# A nanobody against a DUF4404 family protein

The target was a DUF4404 family protein from Gammaproteobacteria, possibly a single domain of it: MSEDKLRQELERLKEEAAKLPSDDAAGRARLDEVIKRVESKLAEDQDDDDEGLFDQLQESVSHFEAEHPRATAILNDIMVTLSNMGI

The starting binder was a 126-residue nanobody (VHH): QVQLQESGGGLVAAGGSLRLSCAASGNVSSIKRTGWYRQAPGKERELVASIDNDGRIYYADSVKGRFTISRDNAKNTVYLAMASLKPEDTAVYYCAASALEPSSSGTGLLLLRRYWGQGTQVTVSS

The two are predicted to dock like this:
Amino acid sequence: MSEDKLRQELERLKEEAAKLPSDDAAGRARLDEVIKRVESKLAEDQDDDDEGLFDQLQESVSHFEAEHPRATAILNDIMVTLSNMGI
Amino acid sequence: QVQLQESGGGLVAAGGSLRLSCAASGNVSSIKRTGWYRQAPGKERELVASIDNDGRIYYADSVKGRFTISRDNAKNTVYLAMASLKPEDTAVYYCAASALEPSSSGTGLLLLRRYWGQGTQVTVSS
């Protein structure tokens, strides 16, 4: 199911966030906020903020694209999964 | 990489009809999904209808049975036929496309990007 896939992708993202260098506080904070918002999306029936989540994911992909290919791929997988859910 | 141009908006009486067009140019083969969004004054932008490459269609509940989304692949154009229009349909209507494009970092990874048109005003008078 799409929600099960999203949860799997979210666990992968948590693992990648833990691997960020200790001096990359900005990168870690960015991933933590994405994780929080995706978890909130999964927990609630209504969401007034679907457009904002997609924008944040795109900004995060741009942020990590050059130096963090695994995080970039996972973020993109989340975006694709959300798009398939109609978001 | 993708440009979108909306057209067909205007002023129409309640109960009337309009057809919006969204012409895509640039790397149109990368487009995965095209949708129509609308934003009424003081409200957040909302998805109205979308159509993907496989022909799967979504409609918001507020427009089901009145609006029809369709695609002409030869013209790279997506249409929104709006019938039985109500004053509450008054909004700026935006076309948006999601496309899979190669990463700028040269890794071969395809990344999802969303592109927006400029919007077209639809006003339904009572």

The site took in helical target residues from Phe54 to Asn84, along with loop residues including Glu51, Gly86 and Ile87. The starting binder approached it mainly through CDR3, with serines hydrogen-bonded to the target's Glu65 and a run of leucines lying against the helices. Numbering is sequential along each chain, not an antibody scheme. All structures and binding effects described here were computed, and none was observed experimentally.

## CDR1 and the CDR3 contacts

Carrying p.Arg33Ala, the binder was predicted to be greatly impaired relative to the running best, then the starting design. Arg33, in CDR1, had only grazed the target's Ser83, yet the mutant could not be placed reliably on the target. So slight a contact did not explain the loss.

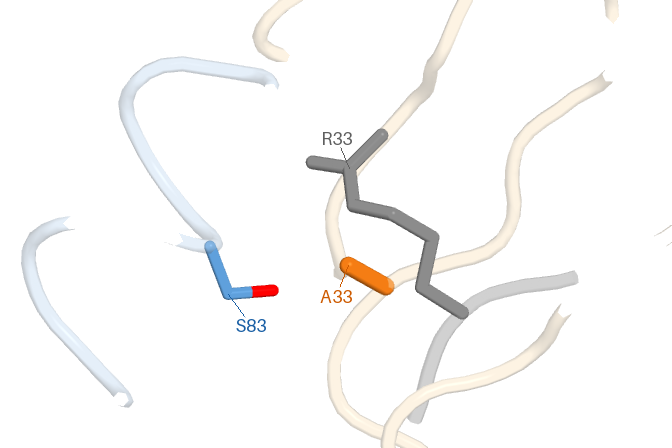
The p.Arg33Ala substitution near target Ser83, with the old side chain gray, the new one orange and the target's residues blue. In every panel, a dashed line is a polar contact in that particular model; only those that persist from model to model count as bonds in the text.

All told, the mutant combining p.Ser105Tyr and p.Leu111Tyr was expected to bind far more weakly. In CDR3, Ser105 had brushed the target's Glu65 and Ala66, while Leu111 had nestled against Val61, Glu65, Thr72 and Asn76. No dependable complex emerged. A tyrosine ring may have crowded the leucine's seat, but the two substitutions could not be separated.

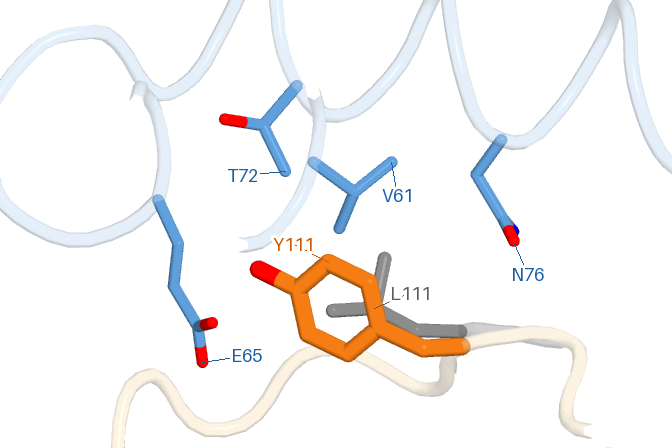
The p.Leu111Tyr substitution with target Val61, Glu65, Thr72 and Asn76.

For the binder in complex with the target, p.Ser104Thr with p.Arg114Thr was a large predicted reduction in affinity. Ser104 had hydrogen-bonded to the target's Glu65 through both backbone and side chain. Arg114, further along CDR3, had formed a salt bridge with the target's Glu51, rested on Phe54 and bonded to the backbone of Ile87. The mutant's placement was uncertain. Threonine lacks arginine's reach and charge, a plausible cause, though neither substitution was isolated.

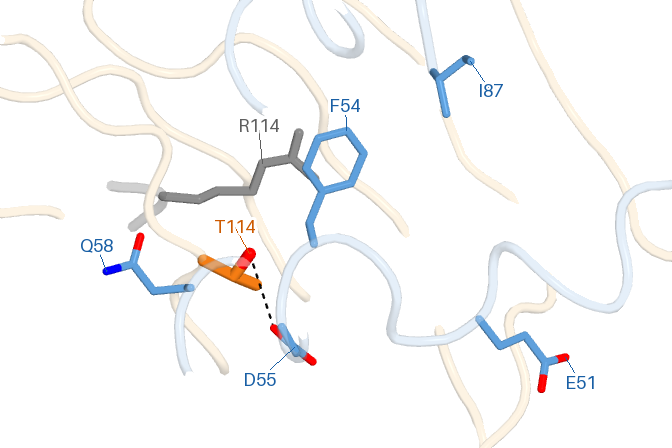
The p.Arg114Thr substitution with target Glu51, Phe54, Asp55, Gln58 and Ile87.

## CDR2 and the target's C-terminal loop

Following p.Tyr58Asn, the binder was predicted to bind more strongly, and this mutant became the running best. Tyr58, in CDR2, had made no lasting contact, whereas the asparagine settled against the target's Gly86. Glycine has no side chain, so a residue shorter than tyrosine may have fitted more easily against the exposed backbone.

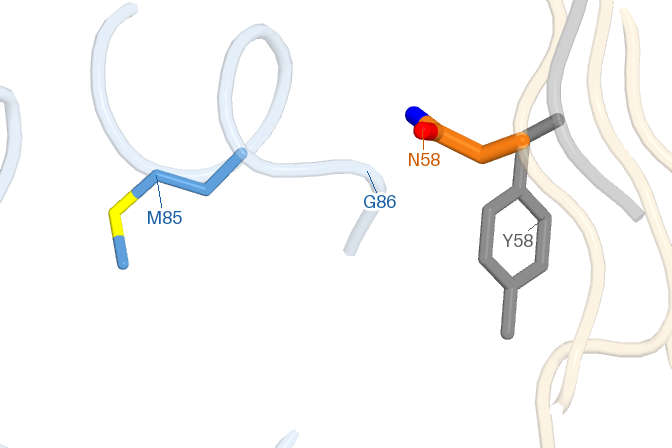
The p.Tyr58Asn substitution beside target Met85 and Gly86.

## CDR3 along the helices

The computed verdict on p.Leu112Arg was strongly detrimental. Leu112 had lain on the target's Phe54, Met79 and Val80, with its backbone hydrogen-bonded to Asn76. With arginine, no trustworthy binding mode was found. That patch is hydrophobic, and a polar side chain was probably a poor partner for it.

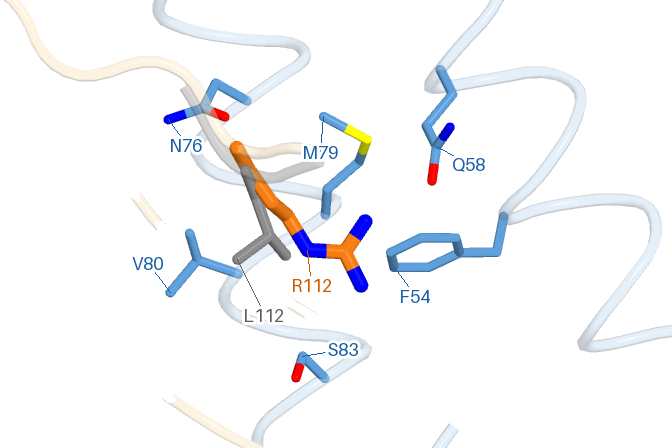
The p.Leu112Arg substitution, laid onto the earlier design's pose, with target Phe54, Gln58, Asn76, Met79, Val80 and Ser83.

Carrying p.Ser104Thr and p.Leu111Ala, the binder was severely impaired in modelled binding. The serine's bonds to the target's Glu65 and the leucine's seat between Val61 and Thr72 were both at stake, and the mutant had no well-defined position. Alanine would fill little of that seat, although the threonine may also have contributed.

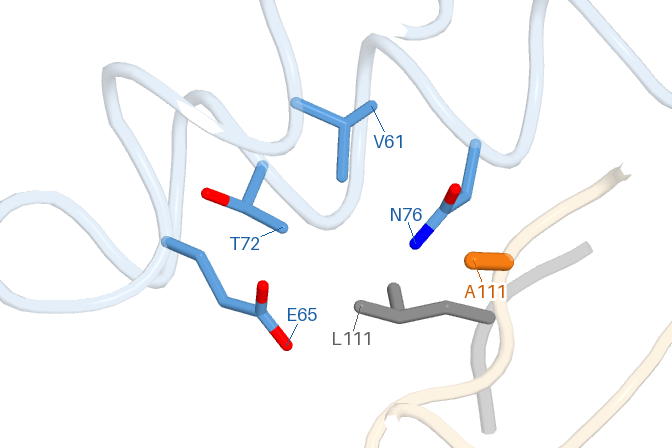
The p.Leu111Ala substitution with target Val61, Glu65, Thr72 and Asn76.

All told, the p.Leu111Gly mutant was predicted to bind much more weakly. It too lacked a credible complex, and this time the change at binder position 111 stood alone. Glycine removed the side chain that had met the target's Val61, Glu65, Thr72 and Asn76, and may also have loosened the loop.

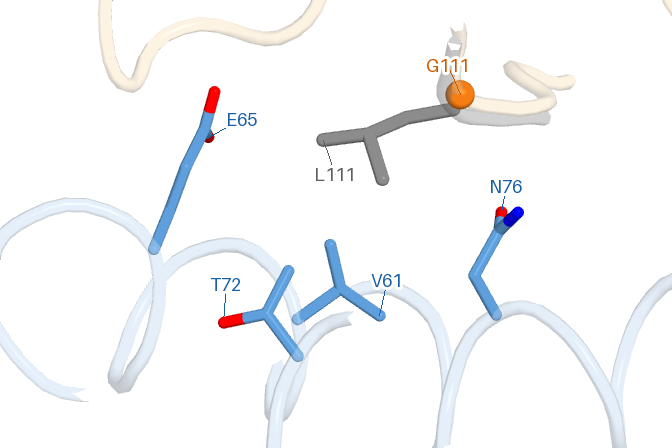
The p.Leu111Gly substitution, laid onto the earlier design's pose, with target Val61, Glu65, Thr72 and Asn76.

In the complex, p.Ser105Asp with p.Leu109Ile was computed to reduce affinity. In the running best, Ser105 had leaned on the target's Glu65, which the aspartate hardly reached. Isoleucine gave up Leu109's contact with the target's Thr72 and Ala73. Elsewhere, the binder's Ser103 lost its hydrogen bond to Glu65, while its Arg113 gained a salt bridge there. Repulsion between the acids or poorer packing by isoleucine could each have been responsible.

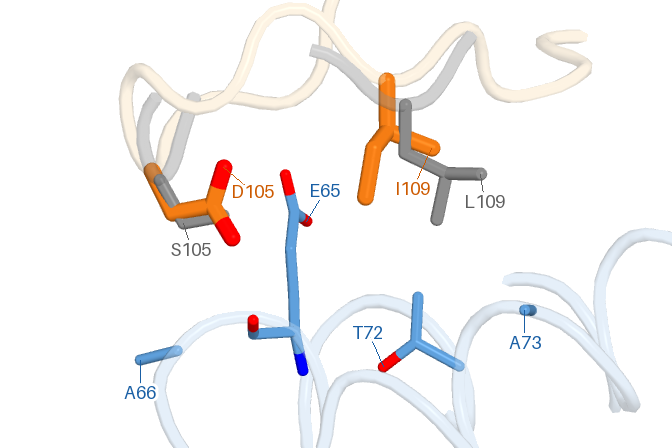
The p.Ser105Asp and p.Leu109Ile substitutions with target Glu65, Ala66, Thr72 and Ala73.

## Around the target's Gly86 and hydrophobic patch

Following p.Asn58Thr, the binder was expected to bind about as strongly as before, and the running best kept its asparagine. Threonine sat against the target's Gly86 just as asparagine had, although the framework's Leu47 lost its own contact with that glycine. The amide of Asn58 therefore seemed dispensable.

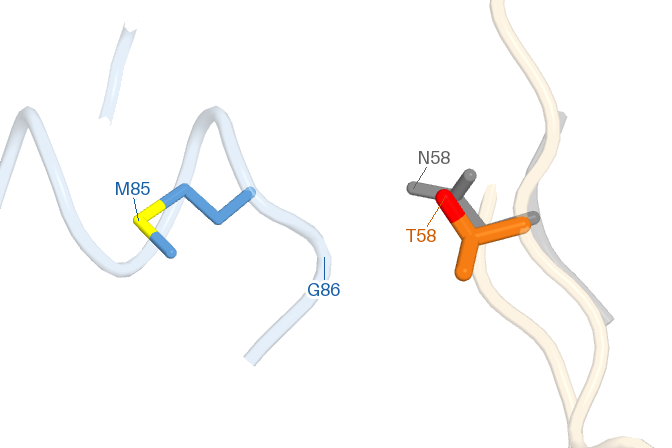
The p.Asn58Thr substitution beside target Met85 and Gly86.

The p.Leu112His substitution was judged highly detrimental to predicted binding. Leucine had covered the target's Phe54, Met79 and Val80, and the histidine mutant could not be positioned with any certainty. Histidine is shorter than arginine and usually neutral, so polarity or shape seemed a likelier shared problem than charge alone.

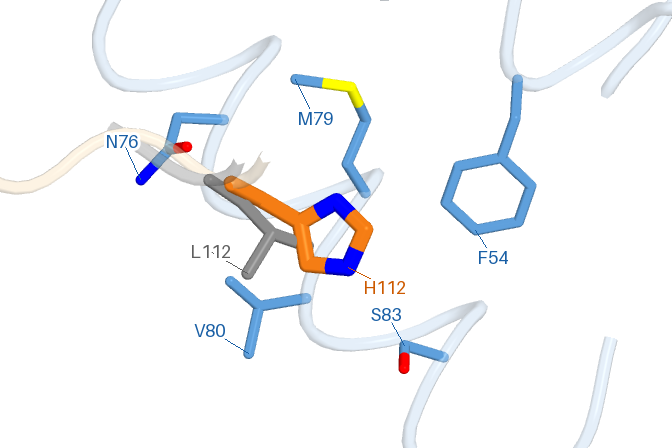
The p.Leu112His substitution with target Phe54, Asn76, Met79, Val80 and Ser83.

Carrying p.Asn58His, the binder was essentially unchanged in predicted binding and was not taken forward. Histidine extended the contact from the target's Gly86 to Met85, and the binder's Ser50 gained a hydrogen bond to the Gly86 backbone. These additions brought no clear benefit. Asparagine, threonine and histidine, all smaller than tyrosine, served about equally.

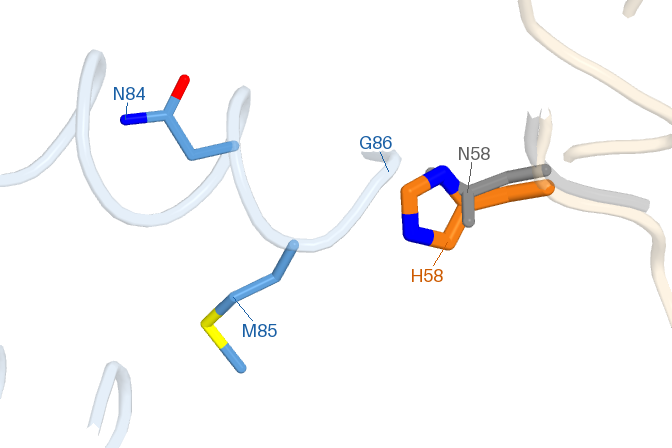
The p.Asn58His substitution beside target Asn84, Met85 and Gly86.

## The neighbourhood of target Glu65 and Gln58

All told, the mutant with p.Asn58Met and p.Leu111Arg was modelled as binding far more weakly. Asn58 had touched the target's Gly86 and Leu111 its helical surface around Val61, but the mutant gave no convincing complex. Although arginine might seem a natural partner for the target's Glu65, it would also have to fit a partly nonpolar seat. The earlier glycine result made position 111 the likelier cause, without clearing the methionine.

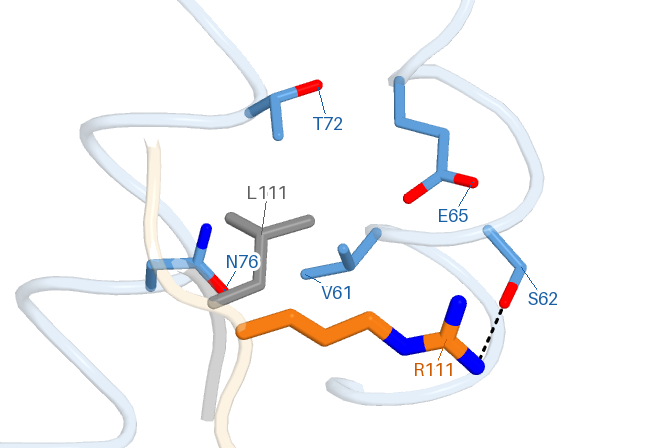
The p.Leu111Arg substitution with target Val61, Ser62, Glu65, Thr72 and Asn76.

For the bound nanobody, p.Ser104Lys was predicted to be roughly affinity-neutral, and the serine was retained. Lysine kept the backbone hydrogen bond to the target's Glu65, lost the side-chain one and formed no salt bridge in its place. The serine hydroxyl thus appeared expendable, with the backbone perhaps doing the useful work.

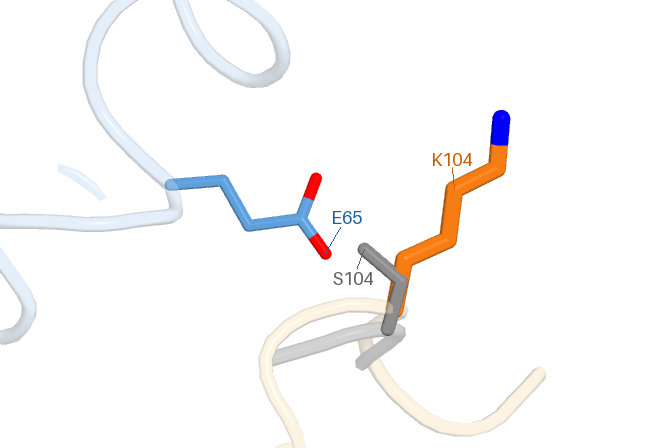
The p.Ser104Lys substitution beside target Glu65.

Following p.Ser103Lys, the binder was expected to bind much more weakly. Ser103 had also hydrogen-bonded to the target's Glu65, but lysine here left the complex poorly defined. A short hydroxyl-bearing side chain may have suited a geometry that the longer lysine could not reproduce, despite its complementary charge.

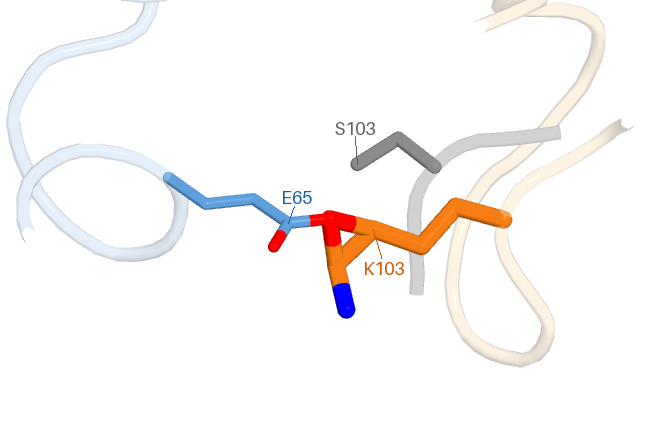
The p.Ser103Lys substitution beside target Glu65.

For p.Arg113Phe, the computed verdict was heavily detrimental. Arg113, in CDR3, had only skimmed the target's Gln58, yet no reliable arrangement was found with phenylalanine. The contacts did not account for this. The arginine may have supported the loop's shape or offset the target's negative charge.

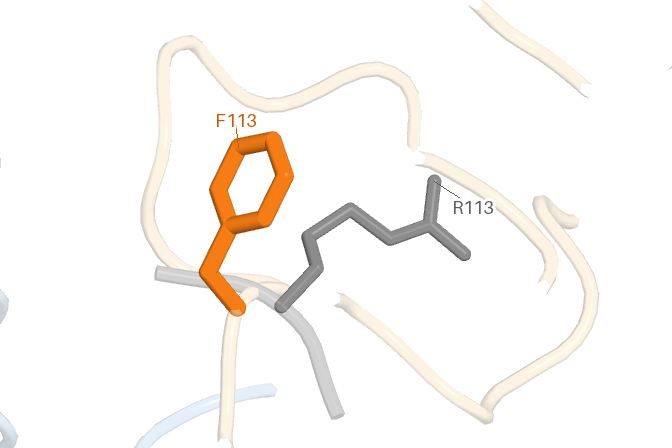
The p.Arg113Phe substitution, with no target residue close enough to be drawn.

## CDR3 from target Ser83 to Glu65

Carrying p.Ser98Asp and p.Leu109Met, the binder was improved in predicted binding, and both substitutions joined Asn58 in the new running best. Ser98, near the start of CDR3, had scarcely met the target's Ser83, whereas aspartate hydrogen-bonded to it. Methionine kept Leu109's contact with the target's Ala73 but not with Thr72. A carboxylate is a good acceptor for a serine hydroxyl, making the new bond an attractive explanation, but neither substitution was tested alone.

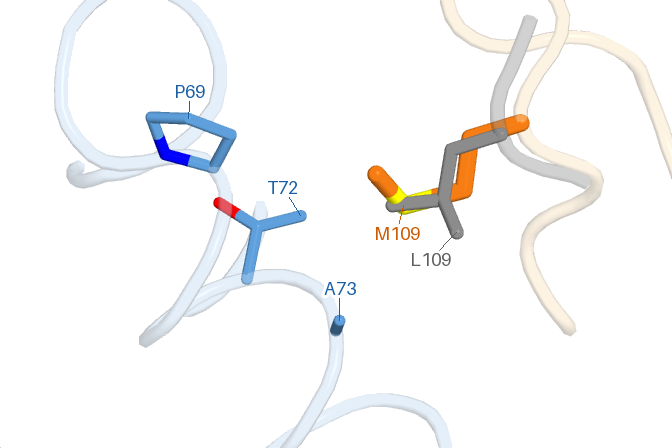
The p.Leu109Met substitution with target Pro69, Thr72 and Ala73.

All told, p.Leu112His on this new background was predicted to weaken binding greatly. This time a complex could be modelled. Histidine kept leucine's contacts with the target's Phe54, Met79 and Val80 and the backbone bond to Asn76, and the framework's Gln39 gained a hydrogen bond to the target's Glu51. The contacts alone did not explain the loss, but burying a polar ring against nonpolar side chains probably carried a cost.

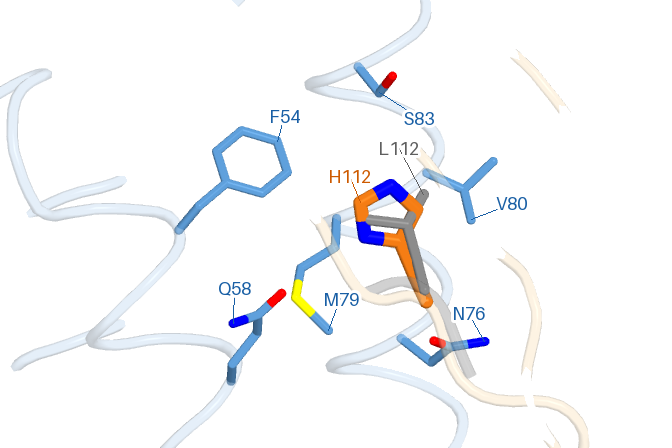
The p.Leu112His substitution with target Phe54, Gln58, Asn76, Met79, Val80 and Ser83.

In the modelled complex, p.Ser105Ile with p.Met109Glu was close to affinity-neutral, and neither was kept. Isoleucine still rested on the target's Glu65 but lacked the backbone hydrogen bond that Ser105 made in the running best. Glutamate traded methionine's packing on the target's Ala73 for glancing contact with Thr72 and Ala73. The binder's Gln39 gained a bond to Glu51, while its Leu111 lost contact with Glu65. Both positions looked tolerant, unless opposing effects had cancelled.

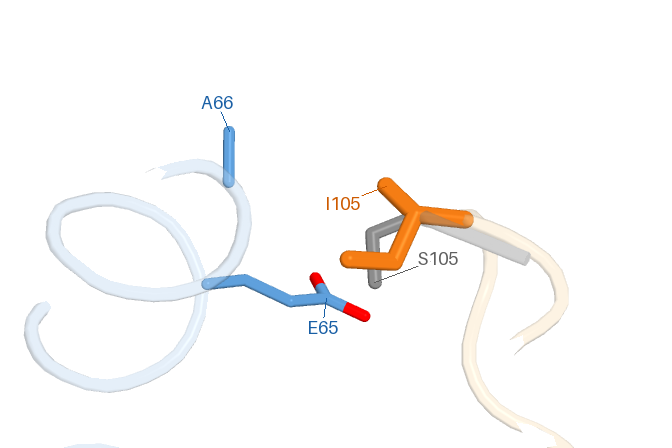
The p.Ser105Ile substitution beside target Glu65 and Ala66.

Following p.Leu110His, the binder was expected to bind about as well as before, leaving the running best in place. Both leucine and histidine hydrogen-bonded to the target's Asn76 through the backbone. With no side-chain contact to lose, this position apparently accommodated the same ring that had fared badly at 112.

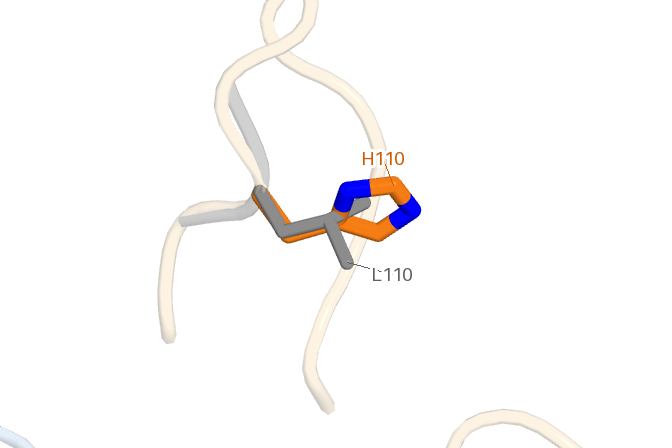
The p.Leu110His substitution, with no target residue close enough to be drawn.

## The complex and what the target favored

The best design overall carried p.Tyr58Asn, p.Ser98Asp and p.Leu109Met: QVQLQESGGGLVAAGGSLRLSCAASGNVSSIKRTGWYRQAPGKERELVASIDNDGRINYADSVKGRFTISRDNAKNTVYLAMASLKPEDTAVYYCAADALEPSSSGTGMLLLRRYWGQGTQVTVSS

It was predicted to bind far better than the starting nanobody, although its modelled interface was only moderately certain.

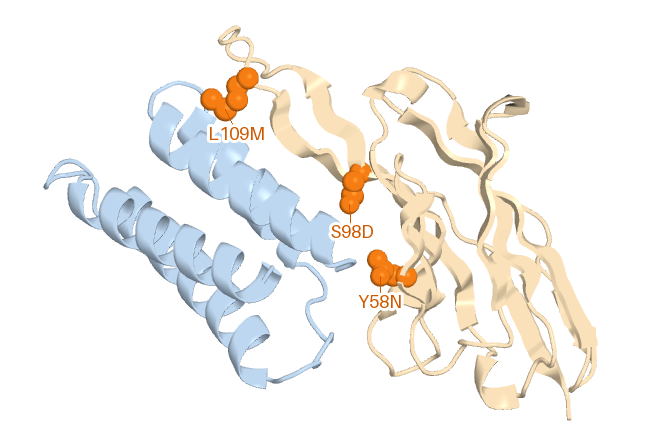
The whole final complex, with the target pale blue, the binder pale orange and the side chains that differ from the start shown as orange spheres.

The predictions favored a CDR3 anchored by two leucines: Leu111 against the target's Val61, Glu65, Thr72 and Asn76, and Leu112 on Phe54, Met79 and Val80. They argued against polar side chains at 112 and against stripping the side chain from 111, where every replacement, alone or paired, fared badly. Backbone bonds from binder positions 110 and 112 held the target's Asn76.

At the target's Glu65, the models favored the small Ser103 over lysine, while position 104 could manage with its backbone bond. Binder positions 105, 109 and 110 allowed some variety, though Asp105 with Ile109 was a combination to avoid.

Toward the target's C-terminus, the predictions favored a polar residue smaller than tyrosine at binder position 58 and, together with Met109, an aspartate at 98 to meet Ser83. The binder's Arg114, which ended up contacting the target's Phe54, Gln58 and Ile87, looked worth keeping, though it was never changed alone. The predictions also favored keeping its Arg113 and Arg33, the latter finally bonded to the target's Ser83 backbone. Both had seemed marginal from their contacts, yet replacing either caused a large predicted loss.